A nanobody approaching this CUB domain-containing protein faces a mixed chemical problem. Part of the site is greasy, lined with isoleucine, leucine and proline, while a neighboring stretch offers hydroxyls and backbone groups that need hydrogen-bond partners. The binder has to cover the first without stranding the polar groups of the second.

The target sequence: MSVFSIGSEFCFRNFTSPSGVIESPGFPDKYPHNLECSYIIITPPHMDVTLTFLTFDLENDPLLSGEGDCKYDWLDVWDGLPQVGPLIGRYCGTKIPPEIKSSSGLLSLSFHTDMAVAKDGFSARYNMTHKEVSDSK

The starting nanobody: QVQLVESGGGLVQPGGSLRLSCAASGFILSKYDVNWYRQVPGQGLEWVTSIDKDGDTEYADSVKGRFTVSRDNPKSTVSLQMNSLKPEDTGVYYCMAINYEKEGDVHWGQGTQVTVSS

Every structure and outcome here is computed, so each statement about binding rests on a prediction for the interface, not a measurement. Residues are numbered sequentially along each chain, without an antibody numbering scheme. All mutations are in the nanobody, and each candidate is compared with the current lead, initially the starting design.

## Candidate 1: S50I+I98Y+Y100F

I98, in CDR3, rests against target T16, while S50 in CDR2 and Y100 in CDR3 have no stable partners. Predicted affinity is lower, and the model cannot place the nanobody reliably. Tyrosine may be too bulky at 98, but the three mutations cannot be separated.

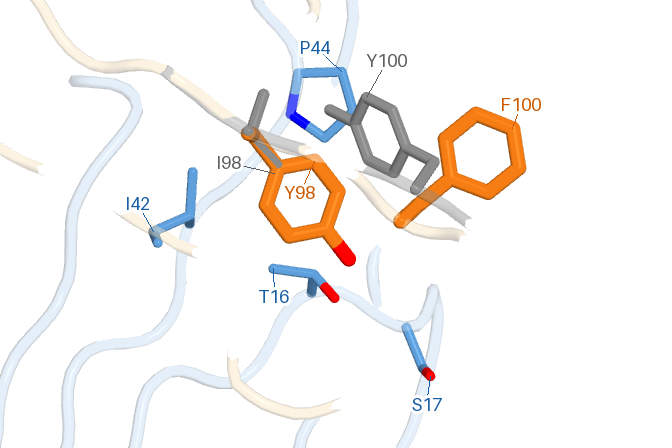
I98Y+Y100F overlaid on the earlier pose near target T16, I42 and P44, with old side chains gray, new ones orange and target residues blue. Throughout, dashed lines are the polar contacts of just the one model drawn; only those that persist from model to model count as bonds in the text.

## Candidate 2: E58Q+G104A+V106T

E58 in CDR2 grazes target H46. In CDR3, the G104 backbone hydrogen-bonds to target T16, and V106 lies against target N14 and I42. The set lowers predicted affinity and leaves the binding geometry uncertain, so no contact identifies a cause.

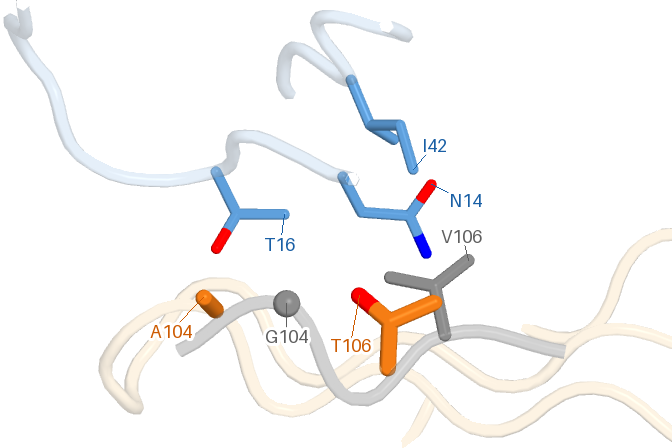
V106T+G104A beside target N14, T16 and I42.

## Candidate 3: V106T

Now only the valine touching target N14 and I42 changes. Predicted affinity is again lower, with no dependable pose. Threonine has nearly valine's shape, so the likely trouble is a hydroxyl next to the hydrocarbon of target I42.

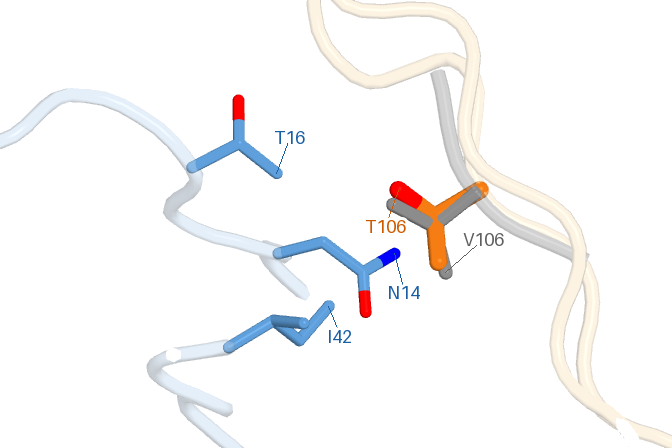
V106T superimposed on the earlier pose near target N14, T16 and I42.

## Candidate 4: M96V

M96, at the base of CDR3, only brushes target I42. With valine, predicted affinity is much higher, and this becomes the current lead.

V96 hardly reaches the target either, but other residues gain: framework Y37 meets target L106, I98 reaches target I42, and Y100 settles on target T16. A shorter side chain probably lets its neighbors sit closer.

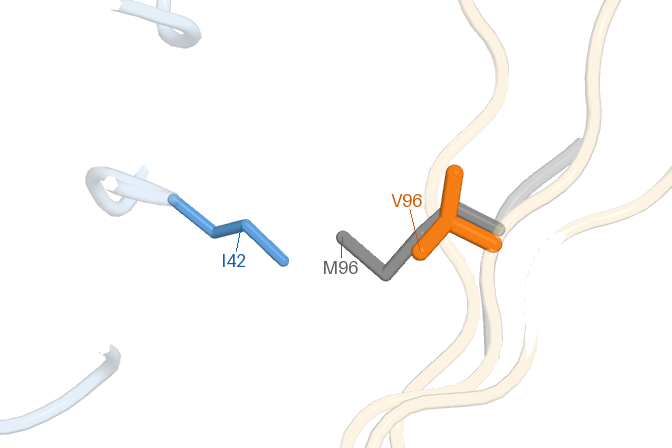
M96V next to target I42.

## Candidate 5: I98T+E103L+V106D

I98 and V106 both touch target I42, while E103 in CDR3 hydrogen-bonds to target S17 and the T16 backbone. Predicted affinity falls far lower, and no convincing complex emerges. The chemistry looks inverted, with polar groups facing a greasy surface and leucine replacing a hydrogen-bonding side chain.

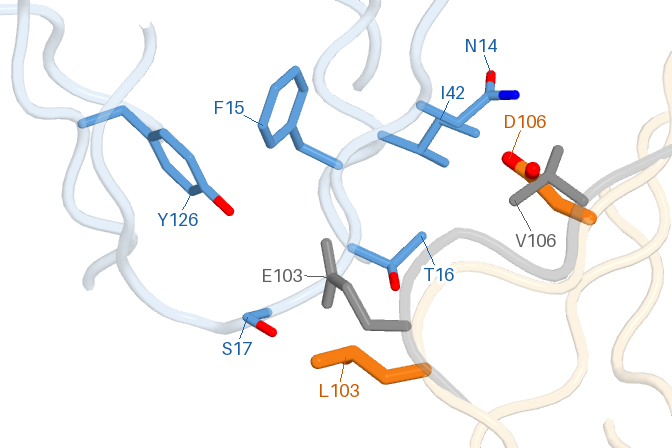
E103L+V106D laid over the earlier pose near target N14, T16, S17 and I42.

## Candidate 6: I98V+Y100H+E103Q

I98 covers target T16 and I42, Y100 leans on T16, and E103 bonds to S17 and the T16 backbone. Predicted affinity comes out higher, and all three mutations join the current lead.

V98 keeps the same partners. H100 hydrogen-bonds to the target T16 backbone and touches T43 and P44. Q103 lies against target F15 and bonds to Y126, S17 and the backbone of T16 and S17. The N99 backbone also engages target T16. This richer polar network plausibly explains the gain.

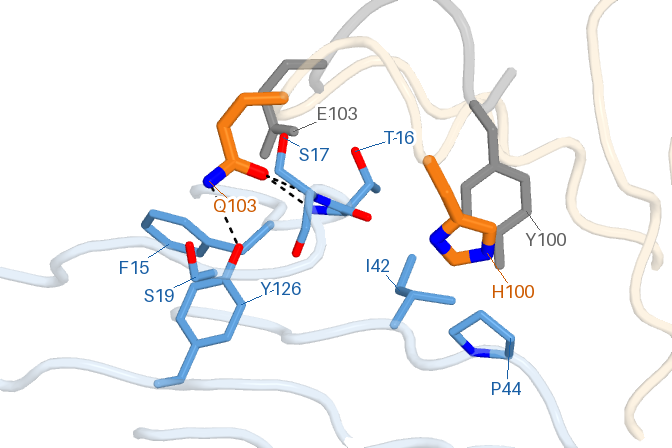
E103Q+Y100H among target F15, T16, S17, P44 and Y126.

## Candidate 7: H100Y

Tyrosine returns in place of the histidine that bonds to the target T16 backbone and touches T43 and P44. The result is much lower predicted affinity.

Y100 keeps the packing but loses the hydrogen bond, and N99 and Q103 lose backbone bonds too. Histidine's compact ring, with its well-placed nitrogen, seems to hold this loop against the target.

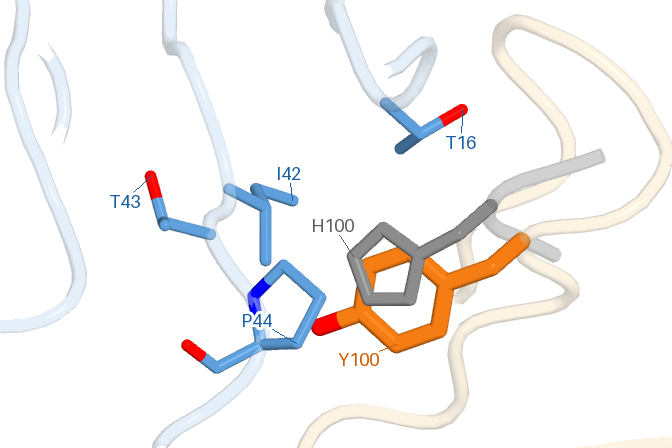
H100Y near target T16, T43 and P44.

## Candidate 8: V98N+Q103E+G104S

V98 sits on target T16 and I42, Q103 engages target F15, T16, S17 and Y126, and the G104 backbone bonds to T16. Predicted affinity is far lower, without a trustworthy pose. An amide against target I42 and a charge at 103 are both suspects.

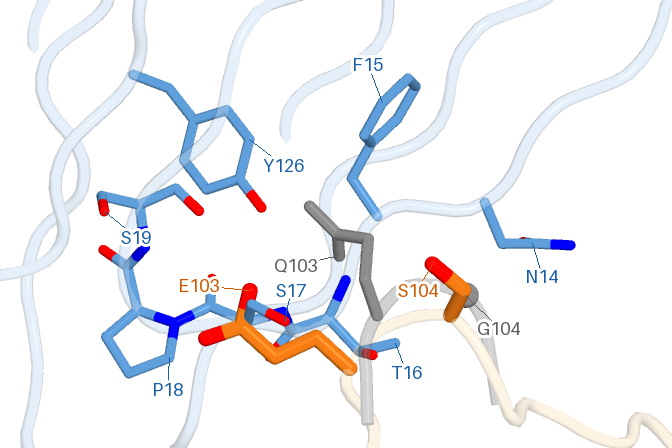
Q103E+G104S overlaid on the earlier pose near target T16, S17 and Y126.

## Candidate 9: Q103Y

An aromatic ring replaces the glutamine that hydrogen-bonds to target T16, S17 and Y126. This gives much lower predicted affinity.

Y103 rests on target T16, S17 and P18 but forms no hydrogen bonds, and N99 and H100 lose theirs to T16. Packing here apparently cannot substitute for polar pairing.

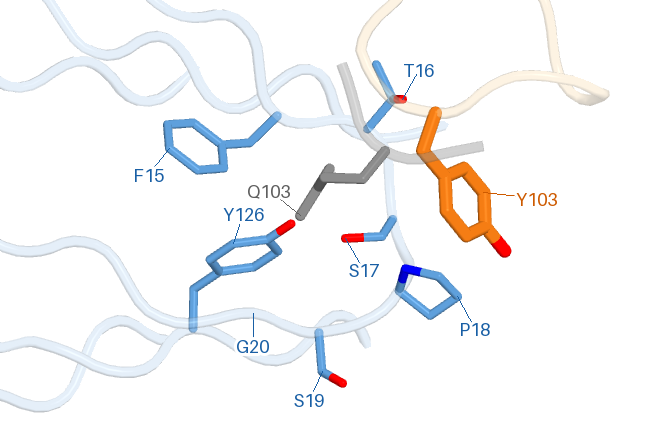
Q103Y beside target T16, S17, P18 and Y126.

## Candidate 10: E58Y+K102V+V106A

E58 now touches target P45, the backbone of K102 in CDR3 bonds to target T16, and V106 contacts target N14 and I42. Predicted affinity moves higher, making this the current lead.

Y58 stays on target P45, V102 keeps the backbone bond, and A106 retains only target N14. The D105 backbone gains a bond to target T16. Aromatic rings often suit proline, and alanine may give the loop room, but no single mutation can be credited.

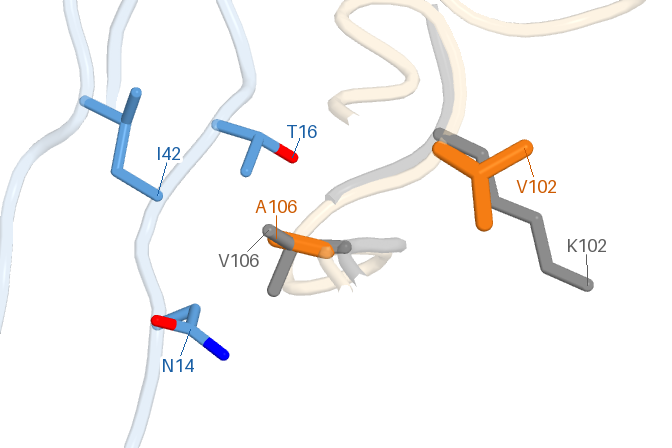
V106A+K102V near target N14, T16 and I42.

## Candidate 11: G104S

G104 contacts target T16 through a backbone hydrogen bond. Serine leaves predicted affinity essentially unchanged, and the current lead keeps glycine.

S104 adds a bond to the target N14 backbone, while Q103 loses target F15 and rearranges its hydrogen bonds. Gains and losses seem to cancel.

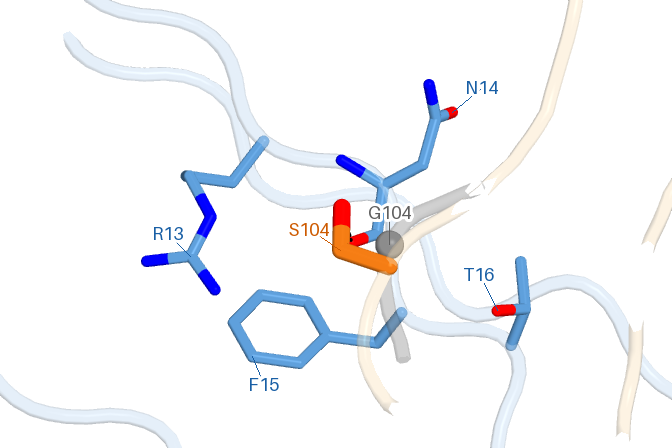
G104S beside target N14, F15 and T16.

## Candidate 12: V96M+H100Y+Q103E

Three positions revert together: V96, which skims target I42, H100, bonded to the target T16 backbone, and Q103, engaging target F15, T16, S17 and Y126. Predicted affinity ends up far lower.

M96 presses on target I42, but Y100 lacks histidine's bond, E103 misses target F15 and Y126, and CDR2 leaves target P45. The extra contact at 96 evidently does not compensate.

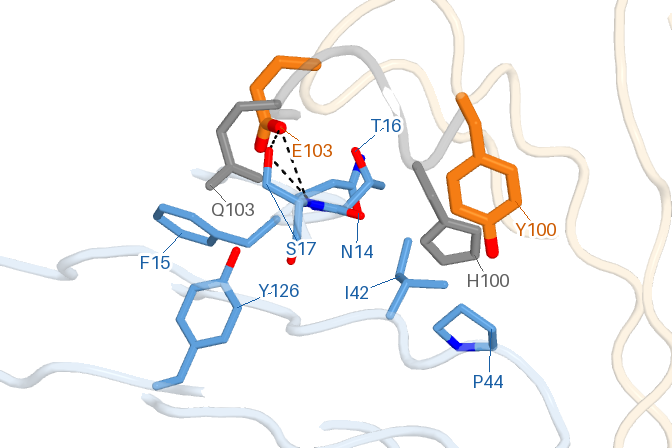
Q103E+H100Y among target T16, S17, P44 and Y126.

## Candidate 13: Q103E

This isolates the glutamine spanning target F15, T16, S17 and Y126. With glutamate, predicted affinity is lower.

E103 still bonds to target T16 and S17 but loses F15 and Y126. The shapes are similar, so glutamine's advantage probably comes from being neutral and able to donate hydrogen bonds as well as accept them.

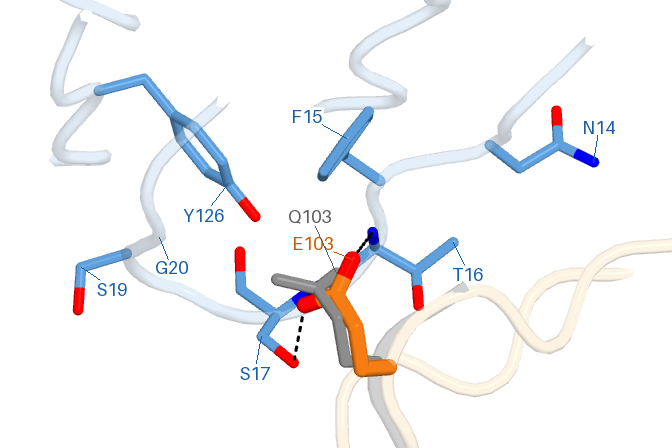
Q103E near target F15, T16, S17 and Y126.

## Candidate 14: V96I+Q103E+G104A

V96 lightly touches target I42, Q103 holds its polar network around target S17, and the G104 backbone bonds to target T16. Together, the mutations send predicted affinity much lower.

I96 makes firmer contact with target I42 and A104 keeps the backbone bond, but E103 scarcely reaches the target. Added bulk may displace a loop already weakened by glutamate.

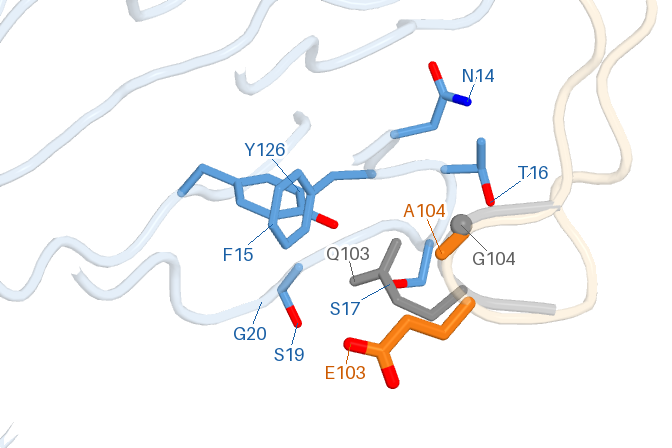
Q103E+G104A beside target N14, T16, S17 and Y126.

## Candidate 15: S50E+N99T+V102K

S50 touches target P45, while the backbones of N99 and V102 bond to target T16. Predicted affinity is much lower.

The nanobody shifts, and none of the new residues holds a lasting contact. Y58 also leaves target P45. A charge beside that proline or a reshaped CDR3 could be responsible.

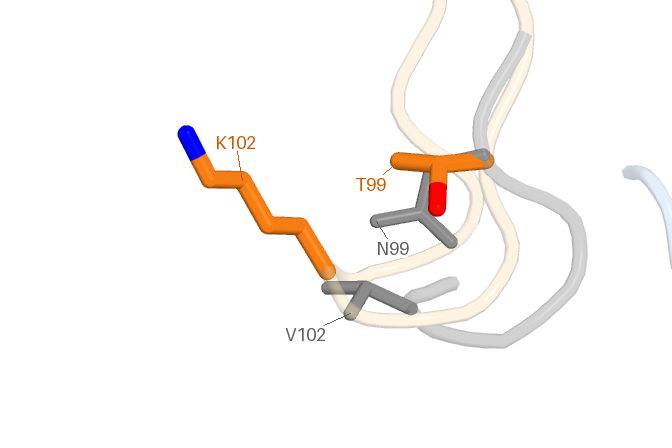
V102K+N99T with the old binder laid onto the new pose and no target residue close enough to draw.

## Candidate 16: G104N

Asparagine replaces the glycine whose backbone bonds to target T16. The change brings lower predicted affinity.

N104 keeps that bond and touches target N14, while Q103 loses target F15. Serine causes a similar rearrangement at no apparent cost, so the contacts do not explain the difference, though asparagine's size may matter.

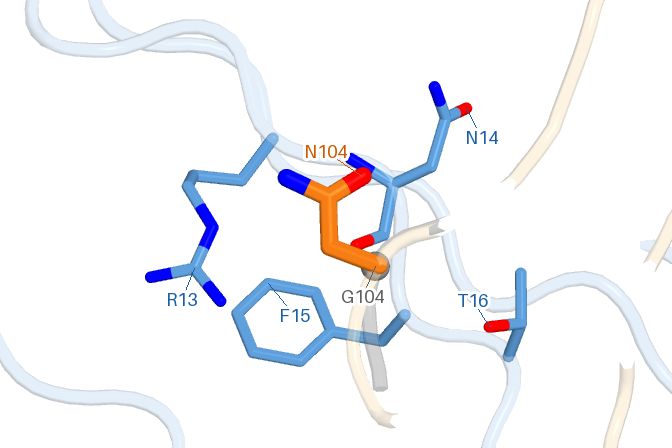
G104N near target N14, F15 and T16.

## Candidate 17: V98E+Q103E+D105H

V98 covers target T16 and I42, Q103 bonds around target S17, and the D105 backbone bonds to target T16. Predicted affinity drops far lower, and the pose is unresolved. Glutamate at 103 is already unfavorable alone, and another charge against target I42 probably adds to the cost.

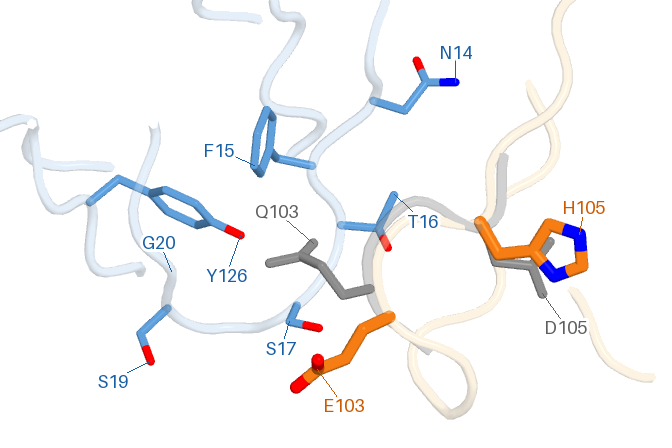
Q103E+D105H superimposed on the earlier pose near target T16, S17 and Y126.

## Candidate 18: Q103M+G104R+D105L

These consecutive CDR3 residues all hydrogen-bond to target T16, with Q103 also reaching S17 and Y126. Their replacement yields far lower predicted affinity and no reliable placement. Methionine cannot reproduce glutamine's side-chain bonds, and arginine may crowd the loop, though neither is tested alone.

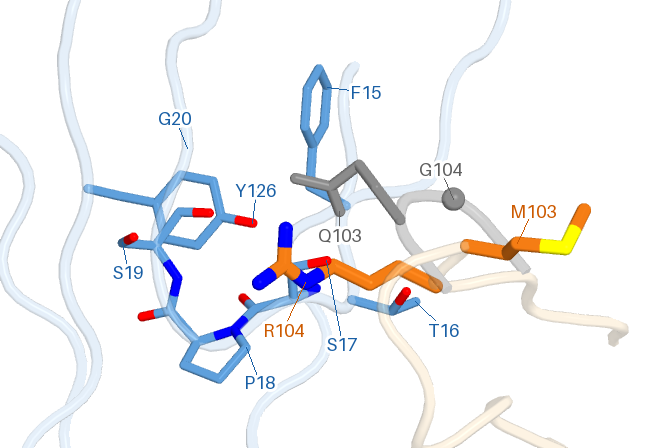
Q103M+G104R overlaid on the earlier pose near target F15, T16, S17 and Y126.

## What this target wants

The best design overall is candidate 10, which carries E58Y+M96V+I98V+Y100H+K102V+E103Q+V106A. Its modelled interface is confident, and its predicted affinity is much higher than the starting nanobody's.

Its sequence: QVQLVESGGGLVQPGGSLRLSCAASGFILSKYDVNWYRQVPGQGLEWVTSIDKDGDTYYADSVKGRFTVSRDNPKSTVSLQMNSLKPEDTGVYYCVAVNHEVQGDAHWGQGTQVTVSS

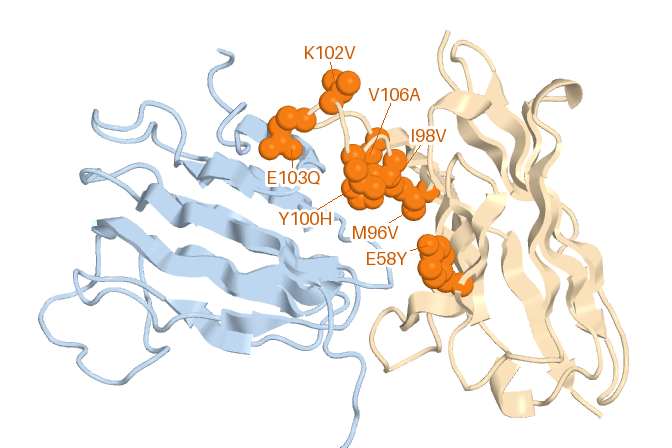
The whole final complex, with the target pale blue, the binder pale orange and side chains that differ from the start as orange spheres.

The predictions favor a CDR3 that hydrogen-bonds closely around target T16 and S17. Histidine at binder position 100 and glutamine at 103 have direct support from single mutations, while the backbones of N99, V102, G104 and D105 complete the network. Position 104 appears to prefer glycine or serine.

Near target I42, the predictions favor compact nonpolar side chains. The evidence is strongest for valine at binder position 96, since V98 and A106 arrive alongside other mutations. The binder's framework residues Y37, L45 and W108, never varied here, cover the hydrophobic patch formed by target I40, I42, L81 and L106. Binder W47, S50 and Y58 gather around target P45.

On these predictions, the things to avoid are polar or charged groups at binder positions 98 and 106, tyrosine at 100, glutamate or side chains lacking glutamine's hydrogen bonds at 103, and extra bulk at 96 or 104.